# Substitutions in a minibinder against a Nannocystis STAS/SEC14 domain-containing protein

The target was a STAS/SEC14 domain-containing protein from Nannocystis, possibly a single domain of the full protein. Its binding site was largely helical, with a hydrophobic surface adjoining a more polar, mostly basic one.

Target sequence: MHLQISGALDLERTRQMLDRADQVLRETGRAYLLADLTQLSGIPHDSRRAIGEWNKTHDVTAAALYGANFAMRTVTSLLFQAVRLIGNKHFELEFARDEAAARRWIDAHRARQSGPPVDA

Starting 64-residue minibinder: MSRKEIRDAKINELRSAAADAWEKIEDYLDVHGNGKDTPKAKLVAKLFKRRVEAGIELIREEYN

Predicted structure:
């Protein structure tokens, strides 16, 4: 699931994202987040509450983030660590240099989940 | 812009992003936690403060 966010992630866009994640989870049992943070300016309070409520009963499988500057990488890492600690979540998080690196990391993670090679 | 002005701007950007991030953490606590006084909430606050302080020091070192 690929998010490209410009400006604020308002409630309408948040609901669309969560509905898409629900569809992906129903279809495959796994939801991967690919997020471009280059132009994200904020997440309004109602959007944050909706994400929090969704996370009570759902998990993303893994998230790969790219395009964040130093400040955004620093605090976004803390946000995900807090979510993992508070919500007892165990999803994996990757900060990638660019979209291609983020996609490669997600593809490698999906390959492990879909049936890693048994071969030696 | 001088190195000091660039440094101060980057520190201000980090502090602003940190304040916003802390609001997000508080919202998540309201949904999933029982408030700010739980052991998990106190650990998160401590880790958050340490990471922001470390980030400020990295900016100071880079633009000194």
């Amino acid at each position: 699931m690929h998010l490209q966010i410009s400006g604020a992630l308002d409630l309408e866009r948040t609901r669309q994202m969560l509905d898409r994640a629900d569809q992906v989870l129903r279809e495959t049992g796994r939801a991967y987040l690919l997020a471009d943070l280059t132009q994200l300016s904020g997440i309004p309070h109602d959007s944050r509450r909706a994400i929090g409520e969704w996370n009570k009963t759902h998990d993303v499988t893994a998230a790969a983030l790219y395009g964040a500057n130093f400040a955004m990488r620093t605090v976004t890492s803390l946000l995900f660590q807090a979510v993992r600690l508070i919500g007892n979540k165990h999803f994996e998080l990757e900060f990638a240099r660019d979209e291609a690196a983020a996609r490669r990391w997600i593809d490698a993670h999906r390959a492990r989940q879909s049936g890693p090679p048994v071969d030696a | 812009m001088s190195r000091k002005e660039i440094r101060d701007a980057k520190i201000n950007e980090l502090r602003s992003a940190a304040a916003d991030a802390w609001e997000k953490i508080e919202d998540y606590l309201d949904v999933h936690g029982n408030g700010k006084d739980t052991p998990k909430a106190k650990l998160v606050a401590k880790l958050f403060k340490r990471r922001v302080e470390a980030g400020i020091e990295l900016i100071r070192e880079e633009y000194n």

On the target, the hydrophobic surface ran from Phe70 through Val75, Leu78 and Leu79 to Leu85 and Ile86, and the polar surface included His45, Arg48, Arg49 and Lys56. The binder's first helix reached both, while its second lay mainly along the hydrophobic surface. Each trial compared a single substitution with the incumbent, the best design up to that point. All structures and binding outcomes described here were predicted by computation, not measured.

## 1. Val44Ile

Val44Ile, in the binder's second helix, made the modelled interface deteriorate sharply. Val44 had rested against target Ala82, Leu85 and Ile86, whereas the variant could not be placed reliably on the target. Isoleucine adds only a methylene group, which suggested that this position had little spare room.

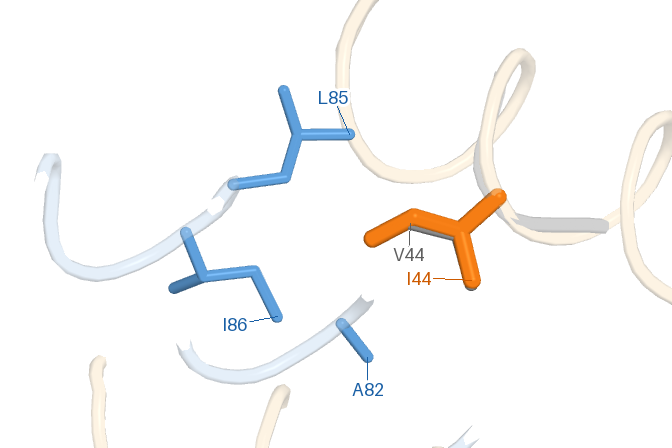
Binder Val44Ile is shown with the old side chain in gray, the new one in orange, and target Ala82, Leu85 and Ile86 in blue. Dashes in these pictures mark polar contacts in a single prediction; the text counts only contacts that most of the models share.

## 2. Val52Met

With Val52Met, further along the second helix, the modelled interface also deteriorated greatly. Val52 had only grazed target Leu78, and the methionine variant had no dependable binding arrangement. The longer side chain may have disturbed packing between the binder's helices, although the contacts did not establish a cause.

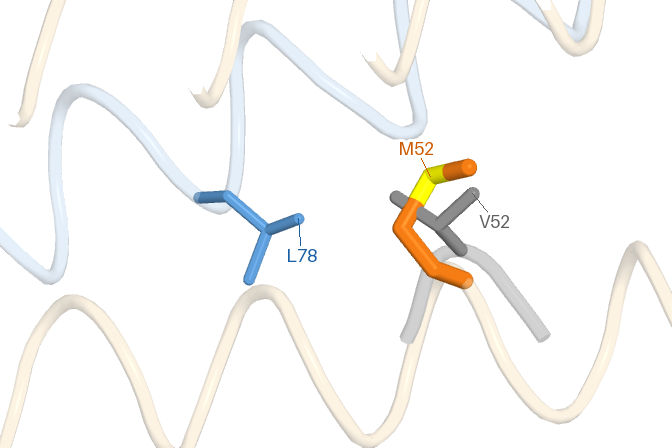
Binder Val52Met is shown near target Leu78, with the variant overlaid on the earlier design's pose.

## 3. Ala18Ser

A large deterioration of the modelled interface followed Ala18Ser in the first helix. Ala18 had made marginal contact with target Val75, and with serine the binder's placement became uncertain. Serine is more polar than alanine and less favorable in a helix, and either property might have mattered beside a hydrophobic surface.

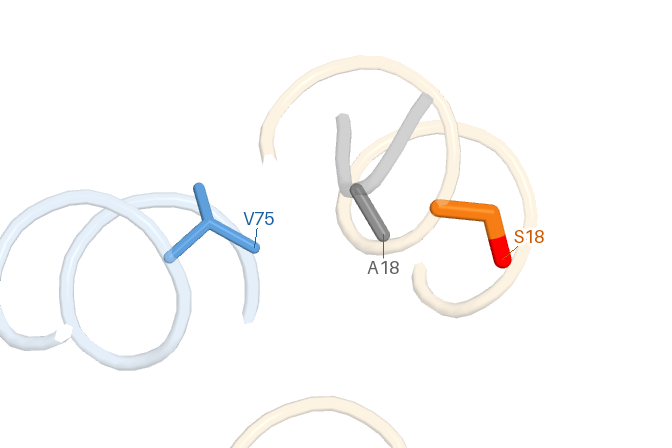
Binder Ala18Ser is shown beside target Val75, with the variant superimposed on the earlier design's pose.

## 4. Val44Leu

Val44Leu caused the modelled interface to deteriorate severely, and the starting design remained the incumbent. Valine's fit against target Ala82, Leu85 and Ile86 again gave way to an unreliable model of the complex. Leucine and isoleucine branch differently but are both larger than valine, so added volume was the likeliest shared problem.

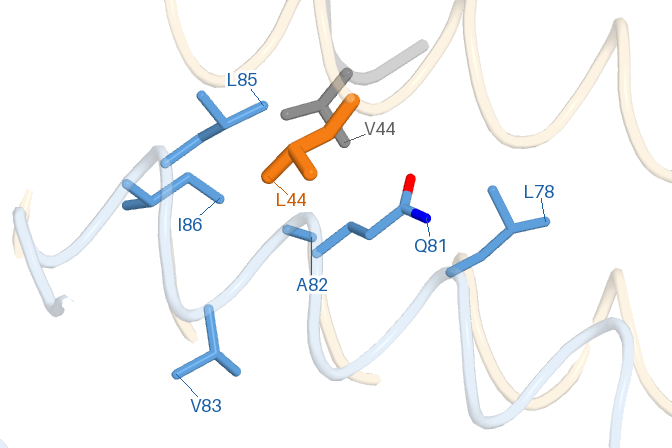
Binder Val44Leu is shown among target Leu78, Gln81, Ala82, Val83, Leu85 and Ile86.

## 5. His32Tyr

His32Tyr, at the end of the first helix, improved the modelled interface and was carried forward. Histidine had lain against target Lys56 and formed a hydrogen bond to the backbone of Gly52. Tyrosine gave up that bond, kept the Lys56 contact and reached target Ile86 and Gly87. Its larger ring plausibly helped by bridging the polar and hydrophobic parts of the site.

Nearby, binder Lys40 gained contact with target Ile86 and lost its hydrogen bond to Asn88. Packing was also lost between binder Lys24 and target Ile43, and between binder Asp27 and target Arg48.

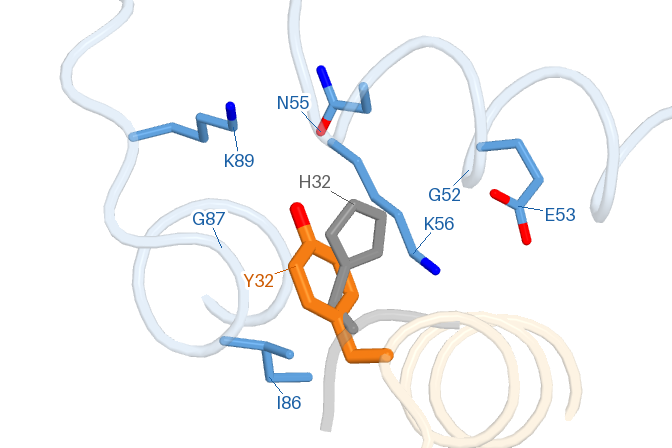
Binder His32Tyr is shown with target residues including Gly52, Asn55, Lys56, Ile86 and Gly87.

## 6. Lys24Phe

The modelled interface improved with Lys24Phe in the first helix, which joined Tyr32 in the incumbent. Lysine had touched target Arg48 and Leu79; phenylalanine retained those contacts and extended to Ile43 and Ile51. The ring probably suited this hydrophobic patch better, and the substitution also removed a positive charge from beside Arg48.

Binder Glu23 gained a salt bridge to target Arg48, and binder Asp27 settled against target Arg48 and Arg49. Meanwhile, binder Ala21 and Leu43 lost their packing against target Val75 and Leu85, respectively.

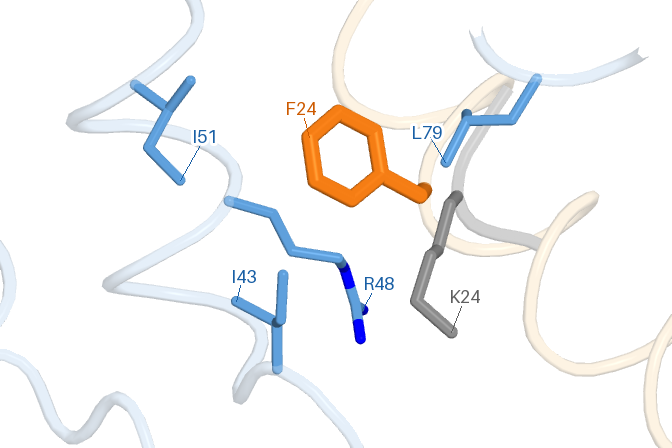
Binder Lys24Phe is shown with target Ile43, Arg48, Ile51 and Leu79.

## 7. Ala17Met

Ala17Met, in the first helix, left the modelled interface essentially unchanged and was not retained. Alanine had contacted target Val75, and methionine additionally reached Ala71 and Met72, while binder Leu14 gained contact with target Phe70. The extra hydrophobic contact brought no net benefit, perhaps because it was offset by the cost of ordering a flexible side chain.

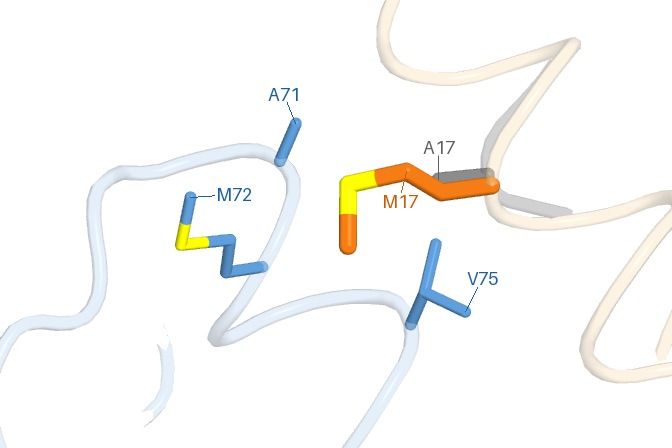
Binder Ala17Met is shown with target Ala71, Met72 and Val75.

## 8. Arg51Lys

The modelled interface held steady after Arg51Lys in the second helix, so the incumbent stood. In the incumbent, arginine lay against target Leu78 and formed a hydrogen bond to Gln81. Lysine preserved the positive charge and the Leu78 contact but lacked that bond, suggesting that the bond contributed little.

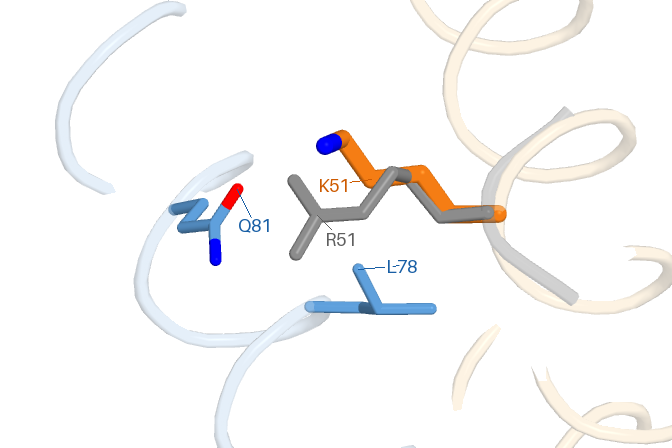
Binder Arg51Lys is shown beside target Leu78 and Gln81.

## 9. Ala21Leu

Ala21Leu, midway along the first helix, produced a large deterioration of the modelled interface. Alanine had only brushed target Val75 and Leu79. Leucine made firmer contact with Val75, but binder Val44 lost its packing against target Leu85. Leucine's particular shape may have shifted how the binder sat, although these modest changes did not explain the size of the effect.

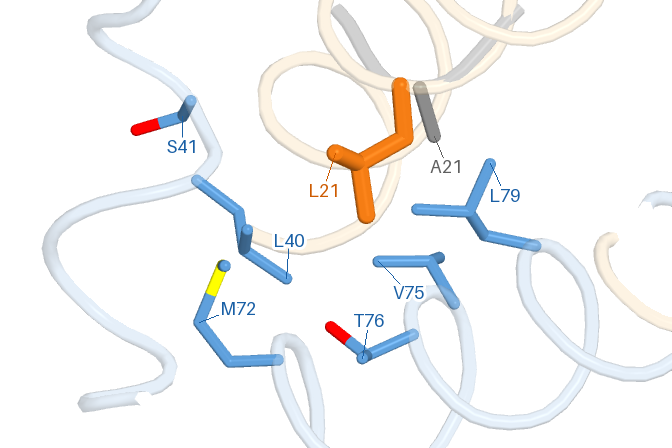
Binder Ala21Leu is shown with target Leu40, Ser41, Met72, Val75, Thr76 and Leu79.

## 10. Ala18Glu

The modelled interface deteriorated with Ala18Glu. Like alanine, glutamate made only glancing contact with target Val75, while packing against target Leu85 passed from binder Val44 to Leu43. Together with the serine result, this suggested that position 18 tolerated polar side chains poorly, possibly because they were partly shielded from water there.

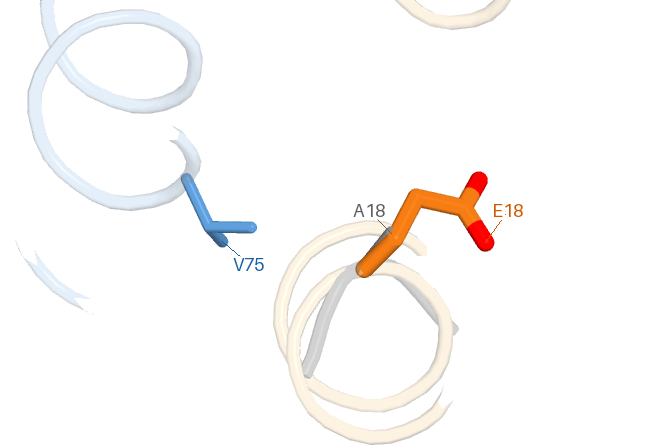
Binder Ala18Glu is shown near target Val75.

## 11. Ile59His

Ile59His, near the end of the second helix, led the modelled interface to deteriorate. Both side chains lay against target Phe70, so the difference was probably one of contact quality. The polar imidazole of histidine may have covered the phenyl ring less favorably than the purely hydrocarbon side chain of isoleucine.

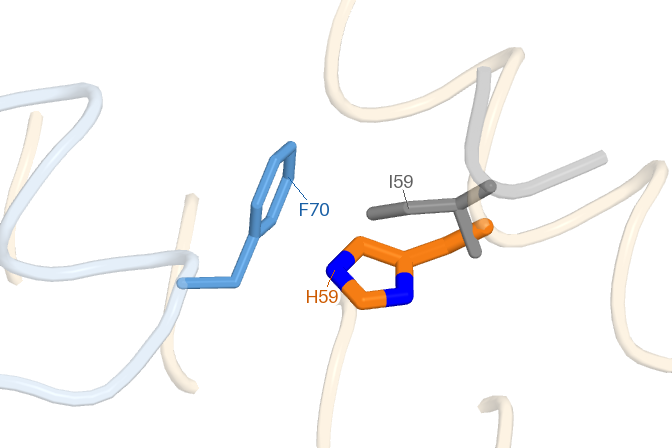
Binder Ile59His is shown beside target Phe70.

## 12. Phe24Val

After Phe24Val the modelled interface deteriorated, and phenylalanine was kept. Valine still touched target Arg48 and Leu79 but fell short of Ile43 and Ile51. Binder Asp27 also lost contact with target Arg49, and binder Tyr32 lost a hydrogen bond that it made in the incumbent to the backbone of target Asn55. Since both lysine and valine fared worse than phenylalanine, the position appeared to need reach as well as hydrophobicity.

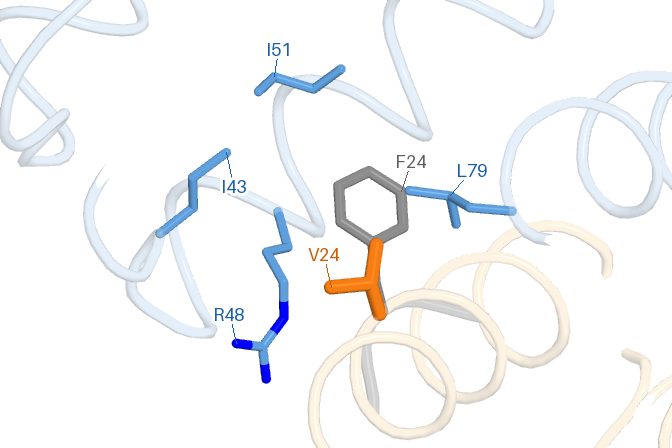
Binder Phe24Val is shown with target Ile43, Arg48, Ile51 and Leu79.

## 13. Ala21Met

Ala21Met made no appreciable difference to the modelled interface and was not adopted. Methionine turned alanine's faint contacts with target Val75 and Leu79 into closer packing. Size alone therefore could not account for the leucine result, and the unbranched, flexible methionine may have adapted more readily to the available space.

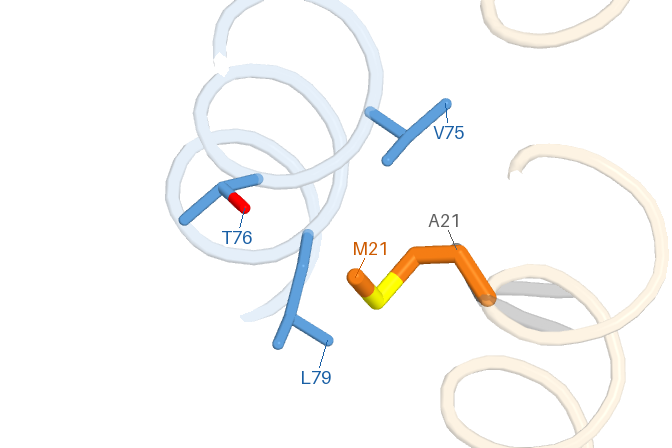
Binder Ala21Met is shown with target Val75, Thr76 and Leu79.

## 14. Arg51Gly

An improvement in the modelled interface came with Arg51Gly, which entered the incumbent alongside Phe24 and Tyr32. Arginine's packing against target Leu78 and its hydrogen bond to Gln81 disappeared, and glycine scarcely reached Thr74 and Leu78. The gains lay elsewhere: binder Leu14 now met target Phe70 and Val75, and binder Leu43 regained target Leu85.

Glycine usually destabilizes a helix, but removing a long, charged side chain may have let the neighboring hydrophobic surfaces settle together. That reading also fitted the neutral result with lysine, which remained long and charged.

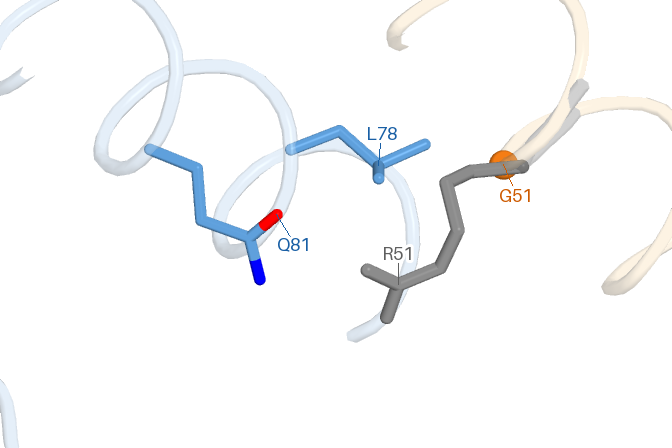
Binder Arg51Gly is shown beside target Leu78 and Gln81.

## 15. Leu47Ala

With Leu47Ala in the second helix, the modelled interface stayed much the same, and leucine was retained. Leucine had only skimmed target Leu85, and alanine made no consistent contact with the target. The position therefore seemed peripheral to the interface.

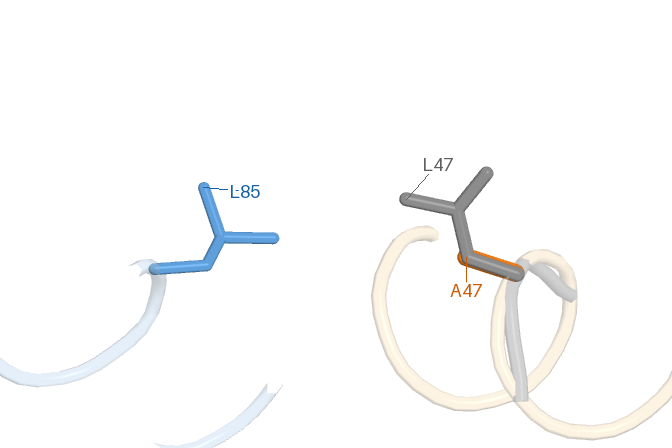
Binder Leu47Ala is shown near target Leu85.

## 16. Ala17Ser

Ala17Ser had little effect on the modelled interface and was not carried forward. Serine maintained alanine's contact with target Val75. Because both a small polar residue and the larger methionine were tolerated, position 17 probably lay at a more open edge of the interface than position 18.

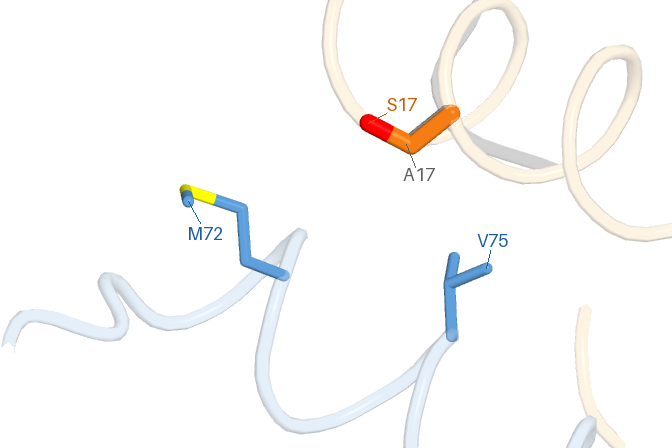
Binder Ala17Ser is shown with target Met72 and Val75.

## 17. Val44Thr

The modelled interface was about as good with Val44Thr as without it, so valine stayed. In the incumbent, valine rested against target Leu85 and Ile86, whereas threonine made only light contact with these residues and Ala82. Threonine is polar but close to valine in size and shape. Its tolerance suggested that size mattered more here than hydrophobicity, although isoleucine and leucine had been tested in an earlier design.

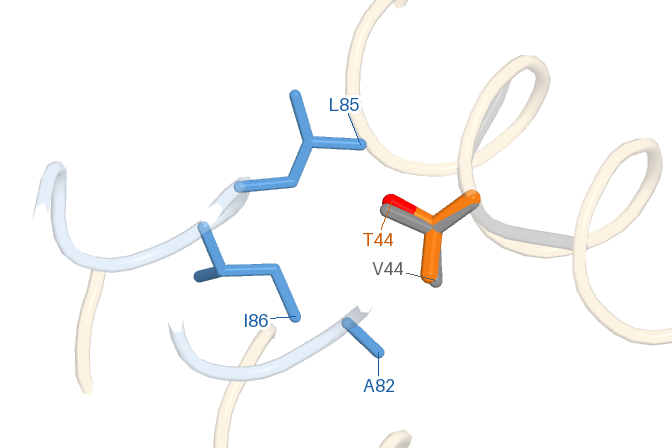
Binder Val44Thr is shown with target Ala82, Leu85 and Ile86.

## 18. Ala21Ile

Ala21Ile left the modelled interface roughly level with that of the incumbent, which was kept. Isoleucine pressed more closely than alanine against target Val75 and Leu79, but binder Leu14 lost its contacts with target Phe70 and Val75. The gain and loss may have cancelled. The contacts did not show why isoleucine was tolerated when leucine was not; both the branching and the incumbent differed.

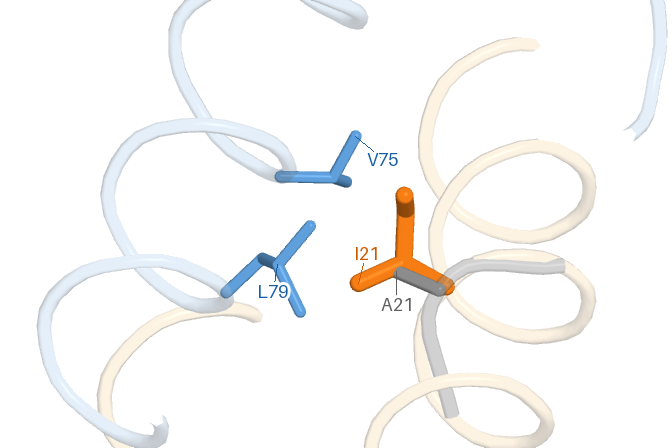
Binder Ala21Ile is shown with target Val75 and Leu79.

## 19. Asp27Thr

No clear change in the modelled interface followed Asp27Thr in the first helix, and aspartate was retained. Aspartate had formed a hydrogen bond to target His45 and lain against Arg48 in a salt bridge. Threonine instead formed a hydrogen bond to Arg48 and contacted both Arg48 and Arg49. These interactions apparently compensated for the lost charge pairing.

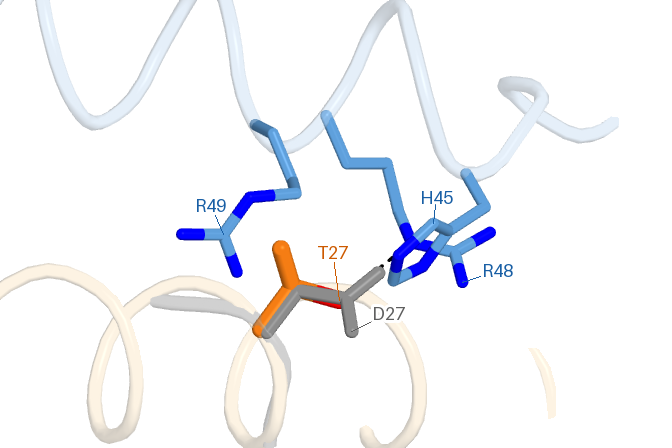
Binder Asp27Thr is shown with target His45, Arg48 and Arg49.

## Final design and preferences of the target

The best design combined His32Tyr, Lys24Phe and Arg51Gly. Its modelled interface was greatly improved over that of the starting design and was predicted with confidence.

Final sequence: MSRKEIRDAKINELRSAAADAWEFIEDYLDVYGNGKDTPKAKLVAKLFKRGVEAGIELIREEYN

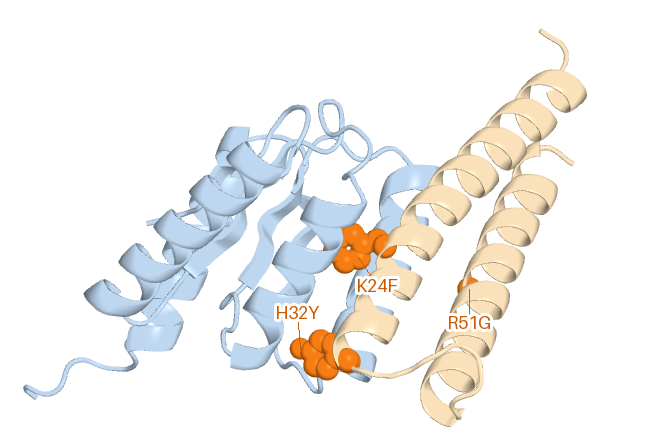
The whole final complex is shown with the target in pale blue, the binder in pale orange, and the His32Tyr, Lys24Phe and Arg51Gly sites as orange spheres.

The predictions favored large aromatic residues at binder positions 24 and 32: phenylalanine to reach target Ile43, Ile51 and Leu79, and tyrosine to span target Lys56 and Ile86. Binder Leu14, Ile25, Tyr28, Leu29, Leu43, Phe48 and Leu58 covered much of the remaining hydrophobic surface, and binder Val31 lay against the target helix bearing Gly52, although none of these was varied. Binder Glu23, Asp27 and Asp30 paired with target Arg48 or Arg49, but a neutral hydrogen-bonding residue served about equally well at position 27.

Elsewhere on the binder, the predictions favored alanine at position 18, a valine-sized residue at 44, glycine over a long basic residue at 51, and isoleucine at 59 against target Phe70. They disfavored serine or glutamate at 18, leucine at 21, lysine or valine at 24, isoleucine or leucine at 44, methionine at 52 and histidine at 59. Larger side chains at 17 and 21 added contacts without predicted benefit, so added bulk was favored only where it appeared to match the shape of the target.